A phenylalanine set in a loop, between a proline and a tyrosine-bearing strand, marked the site studied on StbC, a fimbrial outer membrane usher protein of Salmonella enterica.

Target sequence, possibly a single domain: MVPYAGAIARVNFATISGKAVLISVKMPDGGIPPMGADVFNGEGTNIGMVGQSGQIYARIAHPSGSLLVRWGTGANQRCRVAYQLDLHTKEPFLYLNKICEKE

Starting nanobody (VHH): QVQLQESGGGLVQAGGSLRLSCAASGRGFNILAMGWYRQAPGKERELVATIATAFLAYYADSVRGRFTIARDNAKNTVYLQMNSLNPEDTAVYYCNARAQSRSTGDLYEYWGQGTQVTVSS

Backbone model:
């Protein structure tokens, strides 16, 4: 697998509002999106990327929504994560375990 | 299952420094974040610092600027550098890990046994 070249999303977590969320993702077949895959919110903003072992690190301001995980231009190089968050918790990080569904 | 082993506690004079270490061991888990809590006598356990990646760490207000948390993923070890210590930092410090089972995807929280830090005036 070849990482998406030429575009590394530059996300400054210190300037993006929202709760810090660690999302562990798997695809329905048990695989994981490639490390370095971009993560976009419903507004199209790059809010993070896939790290090692299918872990997404992102700041999320909306209590629910869908994230687009993308590592190429093809239809088989993307998937979506539906999420719901409790933004009122005192926990410094939120932890989710999600399936990333193909479109 | 994940097991956590703390080290580096002890007695130190006010103004001094200590470095705590916590190594995680166990198979079949991804360690998502590691951190430190502390509990002084008669008080509730409180979060001190936690770290997921080099770019995502949290510090309690009482330690911000004095303590630094760092994680070595290759060794599954978290460190807490504690500078400018004062007597109010005296507590048992507990390592904490948030982990995901690779086989089930379930999320778990693990605790160490604690290490005493005592700051004398």
């Amino acid at each position: 697998m070849v990482p998406y070249a030429g575009a590394i999303a530059r996300v400054n977590f210190a300037t993006i509002s929202g709760k810090a969320v660690l999302i562990s993702v798997k695809m329905p077949d048990g695989g994981i999106p490639p490390m370095g895959a971009d993560v976009f919110n419903g507004e199209g903003t790059n809010i993070g990327m896939v790290g090692q072992s299918g872990q997404i690190y992102a700041r999320i301001a909306h209590p629910s929504g869908s994230l687009l995980v993308r590592w190429g231009t093809g239809a088989n190089q993307r998937c979506r994560v539906a999420y719901q968050l409790d933004l009122h918790t005192k926990e410094p990080f939120l932890y989710l375990n999600k399936i990333c569904e193909k479109e | 299952q994940v097991q956590l082993q703390e080290s580096g506690g002890g007695l130190v004079q006010a103004g001094g420094s200590l470095r705590l270490s916590c190594a995680a061991s166990g198979r079949g888990f991804n360690i998502l974040a590691m951190g430190w809590y502390r509990q002084a006598p008669g008080k509730e356990r409180e979060l001190v610092a936690t770290i997921a990646t080099a770019f995502l760490a949290y510090y309690a207000d009482s330690v911000r600027g004095r303590f630094t948390i760092a994680r070595d993923n290759a060794k599954n070890t978290v460190y807490l550098q504690m500078n400018s210590l004062n007597p109010e930092d005296t507590a048992v410090y507990y390592c904490n890990a948030r982990a995901q089972s690779r086989s089930t995807g379930d999320l778990y929280e693990y605790w160490g046994q604690g290490t005493q830090v005592t700051v004398s005036s």

Every structure and every change in binding described here was computed, and none was measured. Residues are numbered sequentially, without an antibody scheme. Each variant was built on the template, the best design up to that point.

In the starting model, the binder's CDR2 lay against the target's loop residues Pro92 and Phe93, while CDR1 and CDR3 met the strand residue Tyr95.

Variant 1 carried A54P/L56F in CDR2. Ala54 had no steady contact, and Leu56 rested on the target's Ala20 and Phe93. The pair was predicted to be advantageous and became the template. Pro54 also lacked a steady contact, but Phe56 kept leucine's partners and added the target's Phe13, Leu22, Tyr57, Ala58 and Arg59. The larger ring probably covered this mostly hydrophobic patch better, although proline may have contributed by stiffening the loop.

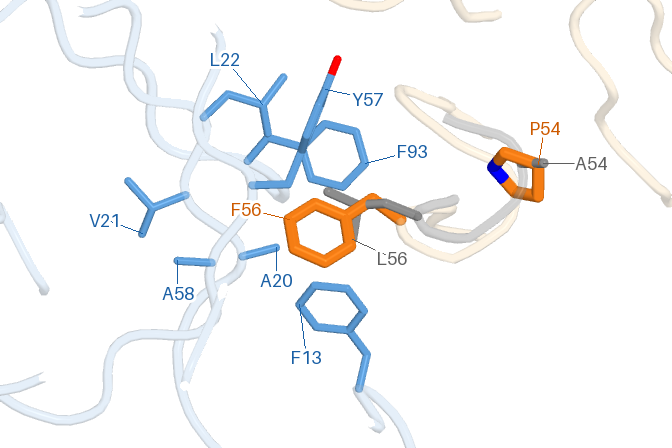
L56F and A54P near target Ala20, Leu22, Tyr57 and Phe93, with old side chains gray, new ones orange and target residues blue. Dashes in these pictures mark polar contacts in a single prediction; only those that persist from model to model count as bonds in the text.

Variant 2 was T53L/R98K. Thr53 in CDR2 touched the target's Tyr57, and Arg98 in CDR3 lay against its Tyr95 while forming a salt bridge with its Glu91. The changes were predicted to be strongly damaging. Leu53 still met Tyr57 and Lys98 still met Tyr95, but the salt bridge disappeared, as did the contact of binder Ala33 with Tyr95. Lysine may have lacked the reach and flat guanidinium group of arginine, though T53L could have shared the blame.

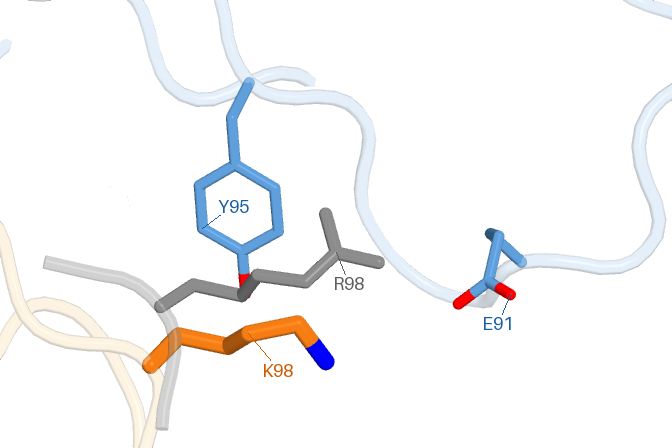
R98K beside target Glu91 and Tyr95.

In variant 3, R98I alone replaced that partner of target Glu91 and Tyr95. It was predicted to be highly damaging, and no reliable binding pose emerged. A short, branched, uncharged side chain presumably could neither pair with the glutamate nor lie along the tyrosine ring as arginine had.

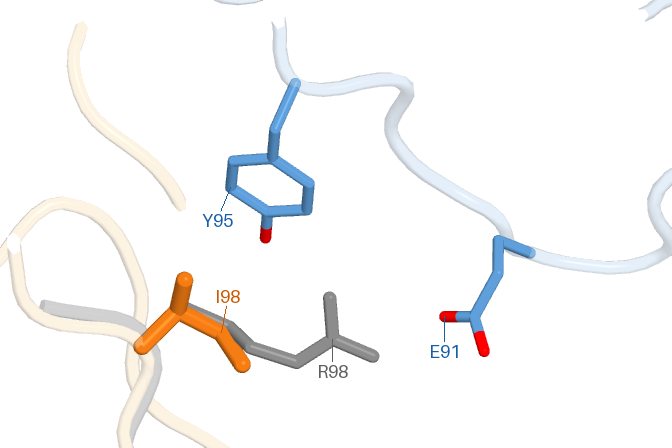
R98I laid onto the template's pose, with target Glu91 and Tyr95.

Variant 4, F56I/R98L, put aliphatic side chains in place of the ring on the target's hydrophobic patch and the arginine by its Glu91 and Tyr95. This was predicted to be very damaging, and the binder could not be placed with confidence. Losing Arg98 might have been enough, so the effect of Ile56 stayed unknown.

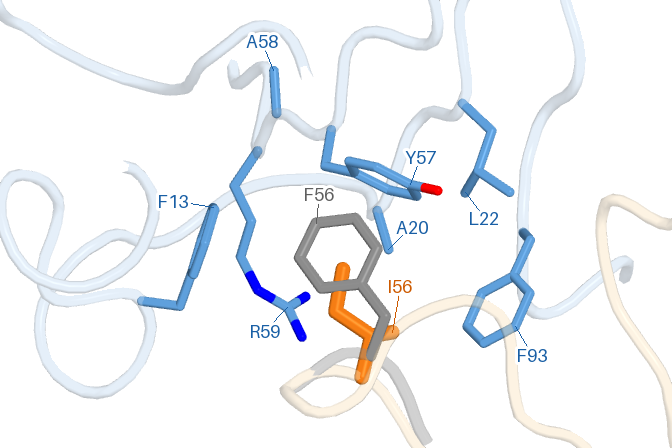
F56I on the template's pose, among target Ala20, Leu22, Tyr57 and Phe93.

Y58K/R98H made up variant 5. Tyr58 in CDR2 leaned on the target's Pro92, and Arg98 engaged its Glu91 and Tyr95. The prediction was of severe damage, with no trustworthy complex. Either the loss of a ring against proline or the shorter side chain at binder position 98 could have contributed.

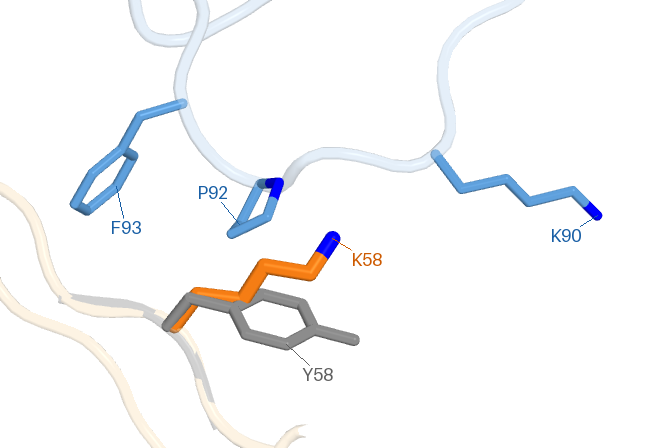
Y58K overlaid on the template's pose, near target Lys90, Pro92 and Phe93.

Variant 6 isolated R98H, again at the contact with target Glu91 and Tyr95. By itself it was predicted to be strongly damaging, leaving the pose uncertain. Histidine is flat but short and mostly neutral, which probably made it a poor substitute. The previous result therefore said little about Lys58.

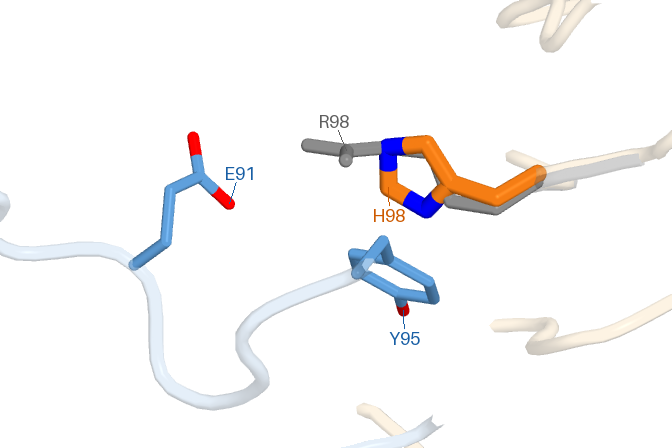
R98H in the template's pose, next to target Glu91 and Tyr95.

Variant 7 combined T50L/F56E in CDR2. Thr50 sat against the target's Pro92 and Phe93, and Phe56 covered the neighbouring patch. Together the mutations were predicted to be highly damaging, and no dependable interface was modelled. Leucine may have crowded the target loop, or glutamate may have been costly to bury among nonpolar groups.

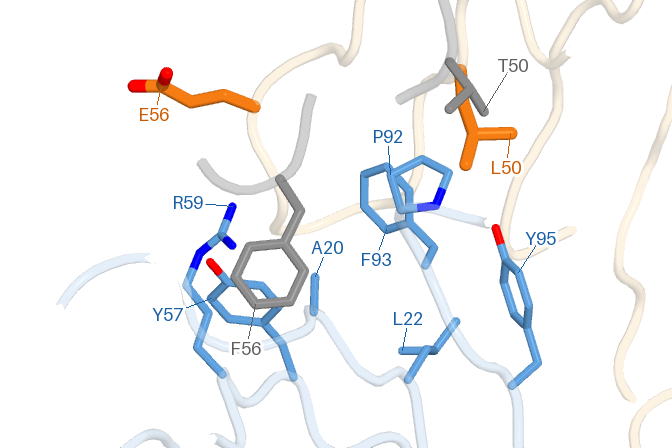
F56E and T50L with target Ala20, Leu22, Tyr57, Pro92 and Phe93.

Variant 8, A52I, enlarged a CDR2 alanine that touched the target's Leu22 and Phe93. The mutation was predicted to be damaging. Ile52 kept only Phe93, and the binder shifted. Its Tyr37 and Gln100 gained hydrogen bonds to target Glu91 and the Ser53 backbone, respectively, but its Leu32, Ala33 and Thr50 lost packing on target Tyr95, Phe93 and Pro92. The extra bulk seemed to have disturbed a close fit.

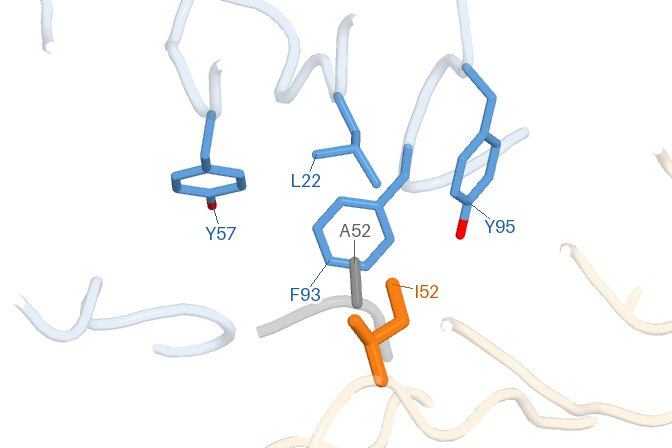
A52I among target Leu22, Tyr57, Phe93 and Tyr95.

Variant 9 was I51F/Q100T. Ile51 in CDR2 only grazed the target's Phe93, while Gln100 in CDR3 hydrogen-bonded to its Ser24. Predicted to be very damaging, the pair yielded no credible pose. Threonine may have been too short for that bond, or phenylalanine may have distorted the base of CDR2.

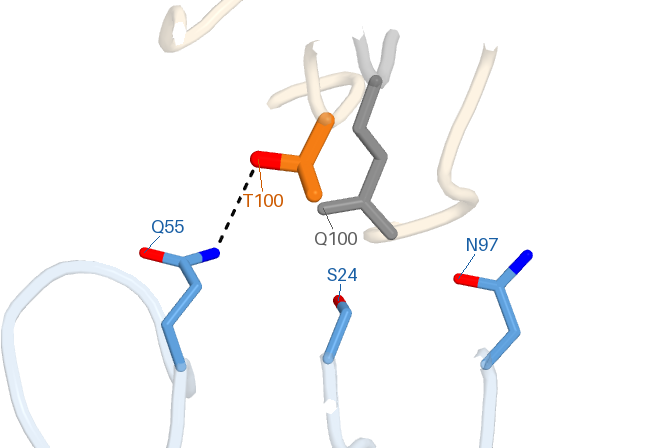
Q100T near target Ser24, Gln55 and Asn97.

In variant 10, Y58N/R98S put small polar residues where tyrosine had met target Pro92 and arginine had met target Glu91 and Tyr95. The combination was predicted to be severely damaging, and its placement was unresolved. This matched the other Arg98 replacements and left Asn58 unjudged.

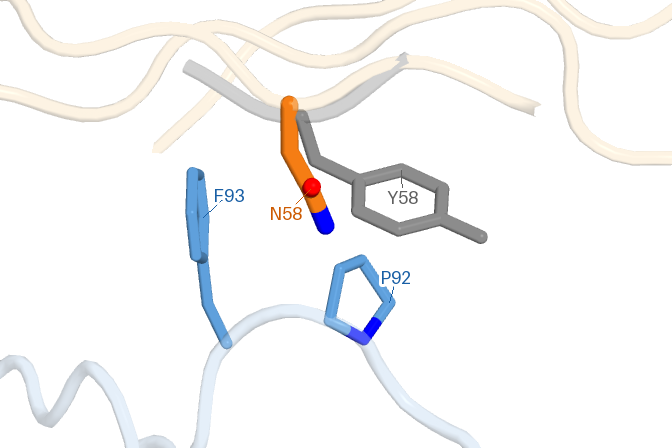
Y58N superimposed on the template's pose, with target Pro92 and Phe93.

Variant 11, A52P/R98P, replaced the alanine against target Leu22 and Phe93 and the arginine against target Glu91 and Tyr95. The prolines were predicted to be strongly damaging, with no convincing pose. Besides removing the arginine, they may have strained the backbone, since proline restricts its angles and lacks an amide hydrogen.

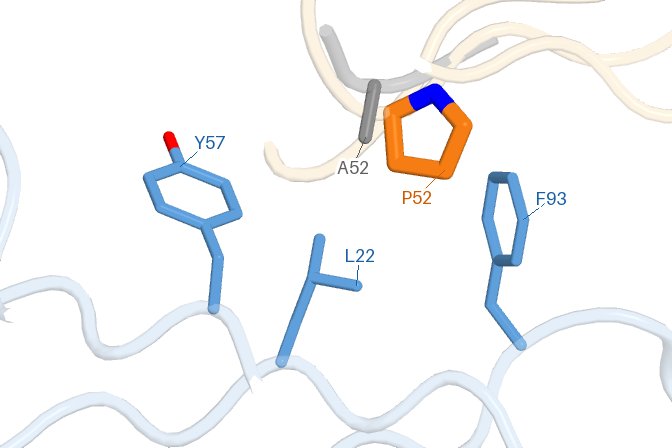
A52P on the template's pose, beside target Leu22, Tyr57 and Phe93.

Variant 12 made the single mutation A33R in CDR1, where alanine nestled against the target's Phe93 and Tyr95. It was predicted to be highly damaging, and the complex could not be modelled reliably. A space suited to a methyl group probably had no room for a long, charged side chain.

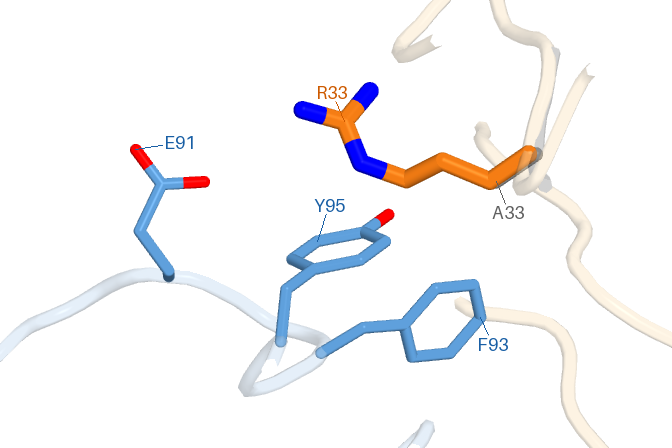
A33R laid onto the template's pose, with target Glu91, Phe93 and Tyr95.

Variant 13 carried F56R/L107I. Phe56 spanned the patch around target Ala20, Leu22, Tyr57 and Phe93, and Leu107 in CDR3 touched target Tyr95. The pair was predicted to be strongly advantageous and was carried forward in the template.

The binder moved, and Arg56 only brushed Phe93. Ile107 kept Tyr95, reached target Ser24 and made a backbone hydrogen bond to target Asn97. Binder Leu32 moved from Tyr95 to Leu22, and framework Tyr37 hydrogen-bonded to target Glu91, which no longer formed a salt bridge with Arg98. The gain plausibly came from this new seating, but neither mutation was tested alone.

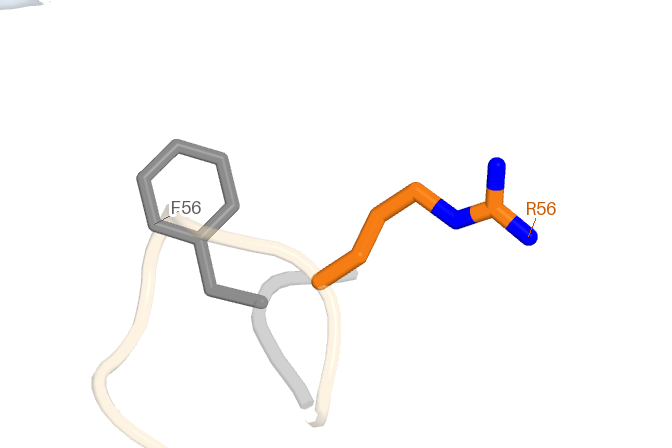
F56R, with the earlier binder laid onto the variant's pose.

Variant 14, A33G/R98I, altered two residues that both now rested on the target's Tyr95. It was predicted to be very damaging and gave no reliable pose. Arginine may thus have mattered for its packing even without the salt bridge, although glycine also removed a methyl group and could have loosened CDR1.

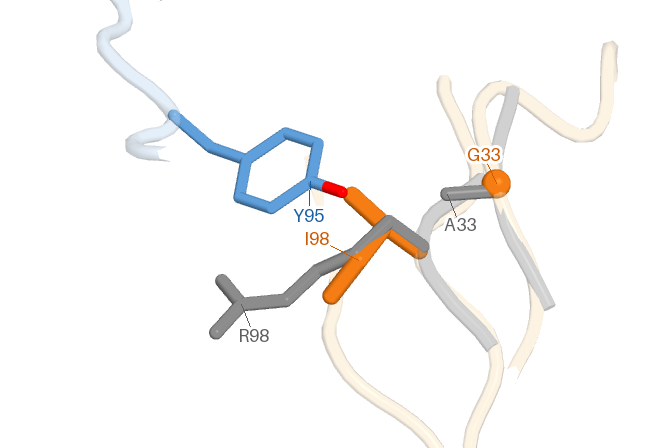
R98I and A33G on the template's pose, around target Tyr95.

Variant 15 was P54N/D106R. In this template Pro54 touched the target's Tyr57, while Asp106 in CDR3 formed a salt bridge with its Lys26 and lay against its Asn97. The mutations were predicted to be severely damaging, and the binder's position became uncertain. Setting a positive charge against Lys26 was a likely cause, though the loss of proline could not be separated from it.

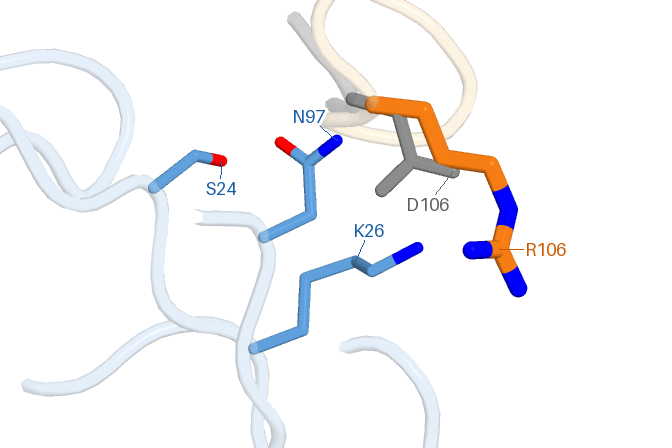
D106R overlaid on the template's pose, with target Ser24, Lys26 and Asn97.

Variant 16, Y58E, replaced the CDR2 tyrosine on the target's Pro92. It was predicted to be advantageous and became the template. Glu58 kept Pro92 and also touched target Phe93, so a ring was apparently unnecessary here. Attraction to the target's nearby Arg59 was conceivable, but no salt bridge appeared, and the contacts explained the gain only in part.

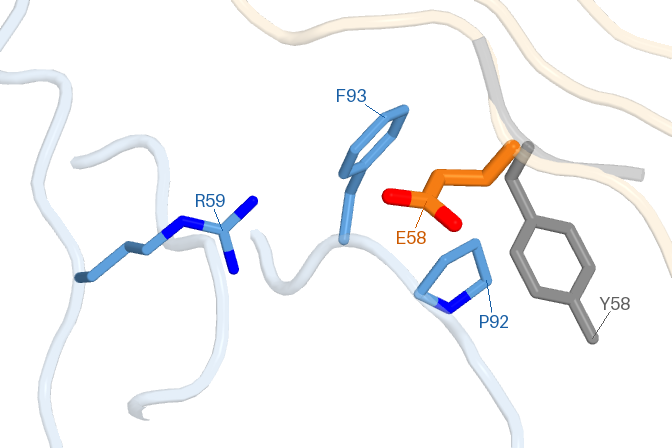
Y58E near target Arg59, Pro92 and Phe93.

The best design overall was variant 16, which carried A54P/L56R/Y58E/L107I relative to the start. It was predicted to bind far better than the starting nanobody, and its interface was modelled with confidence.

Final sequence: QVQLQESGGGLVQAGGSLRLSCAASGRGFNILAMGWYRQAPGKERELVATIATPFRAEYADSVRGRFTIARDNAKNTVYLQMNSLNPEDTAVYYCNARAQSRSTGDIYEYWGQGTQVTVSS

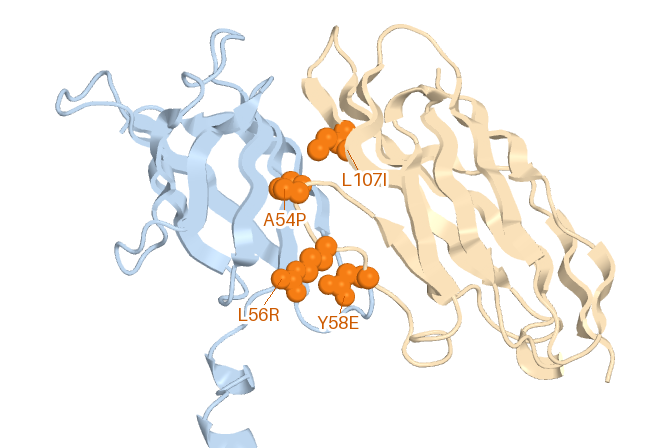
The whole final complex, with the target pale blue, the binder pale orange and side chains that differ from the start as orange spheres.

The predictions favored a binder fitted closely around the target's Pro92, Phe93 and Tyr95. That meant small side chains at binder positions 33 and 52, and arginine at 98 against Tyr95. Binder Leu47 and Thr50 met the target loop, Tyr37 bonded to target Glu91, and Pro54 and Phe55 covered target Tyr57, though none of these was tested alone. Glutamate was preferred to tyrosine at 58. Broad aromatic packing at 56 was dispensable when arginine there came with isoleucine at 107.

Along the target's strands, the favored CDR3 made backbone hydrogen bonds to Ser24, Lys26 and Asn97, with its polar Gln100 at target Ser53 and Gln55 and its acidic Asp106 opposite Lys26. The predictions weighed most clearly against replacing Arg98 or adding bulk at 33 or 52. From paired mutations only, they also cautioned against enlarging Thr50, shortening Gln100 or reversing the charge at 106.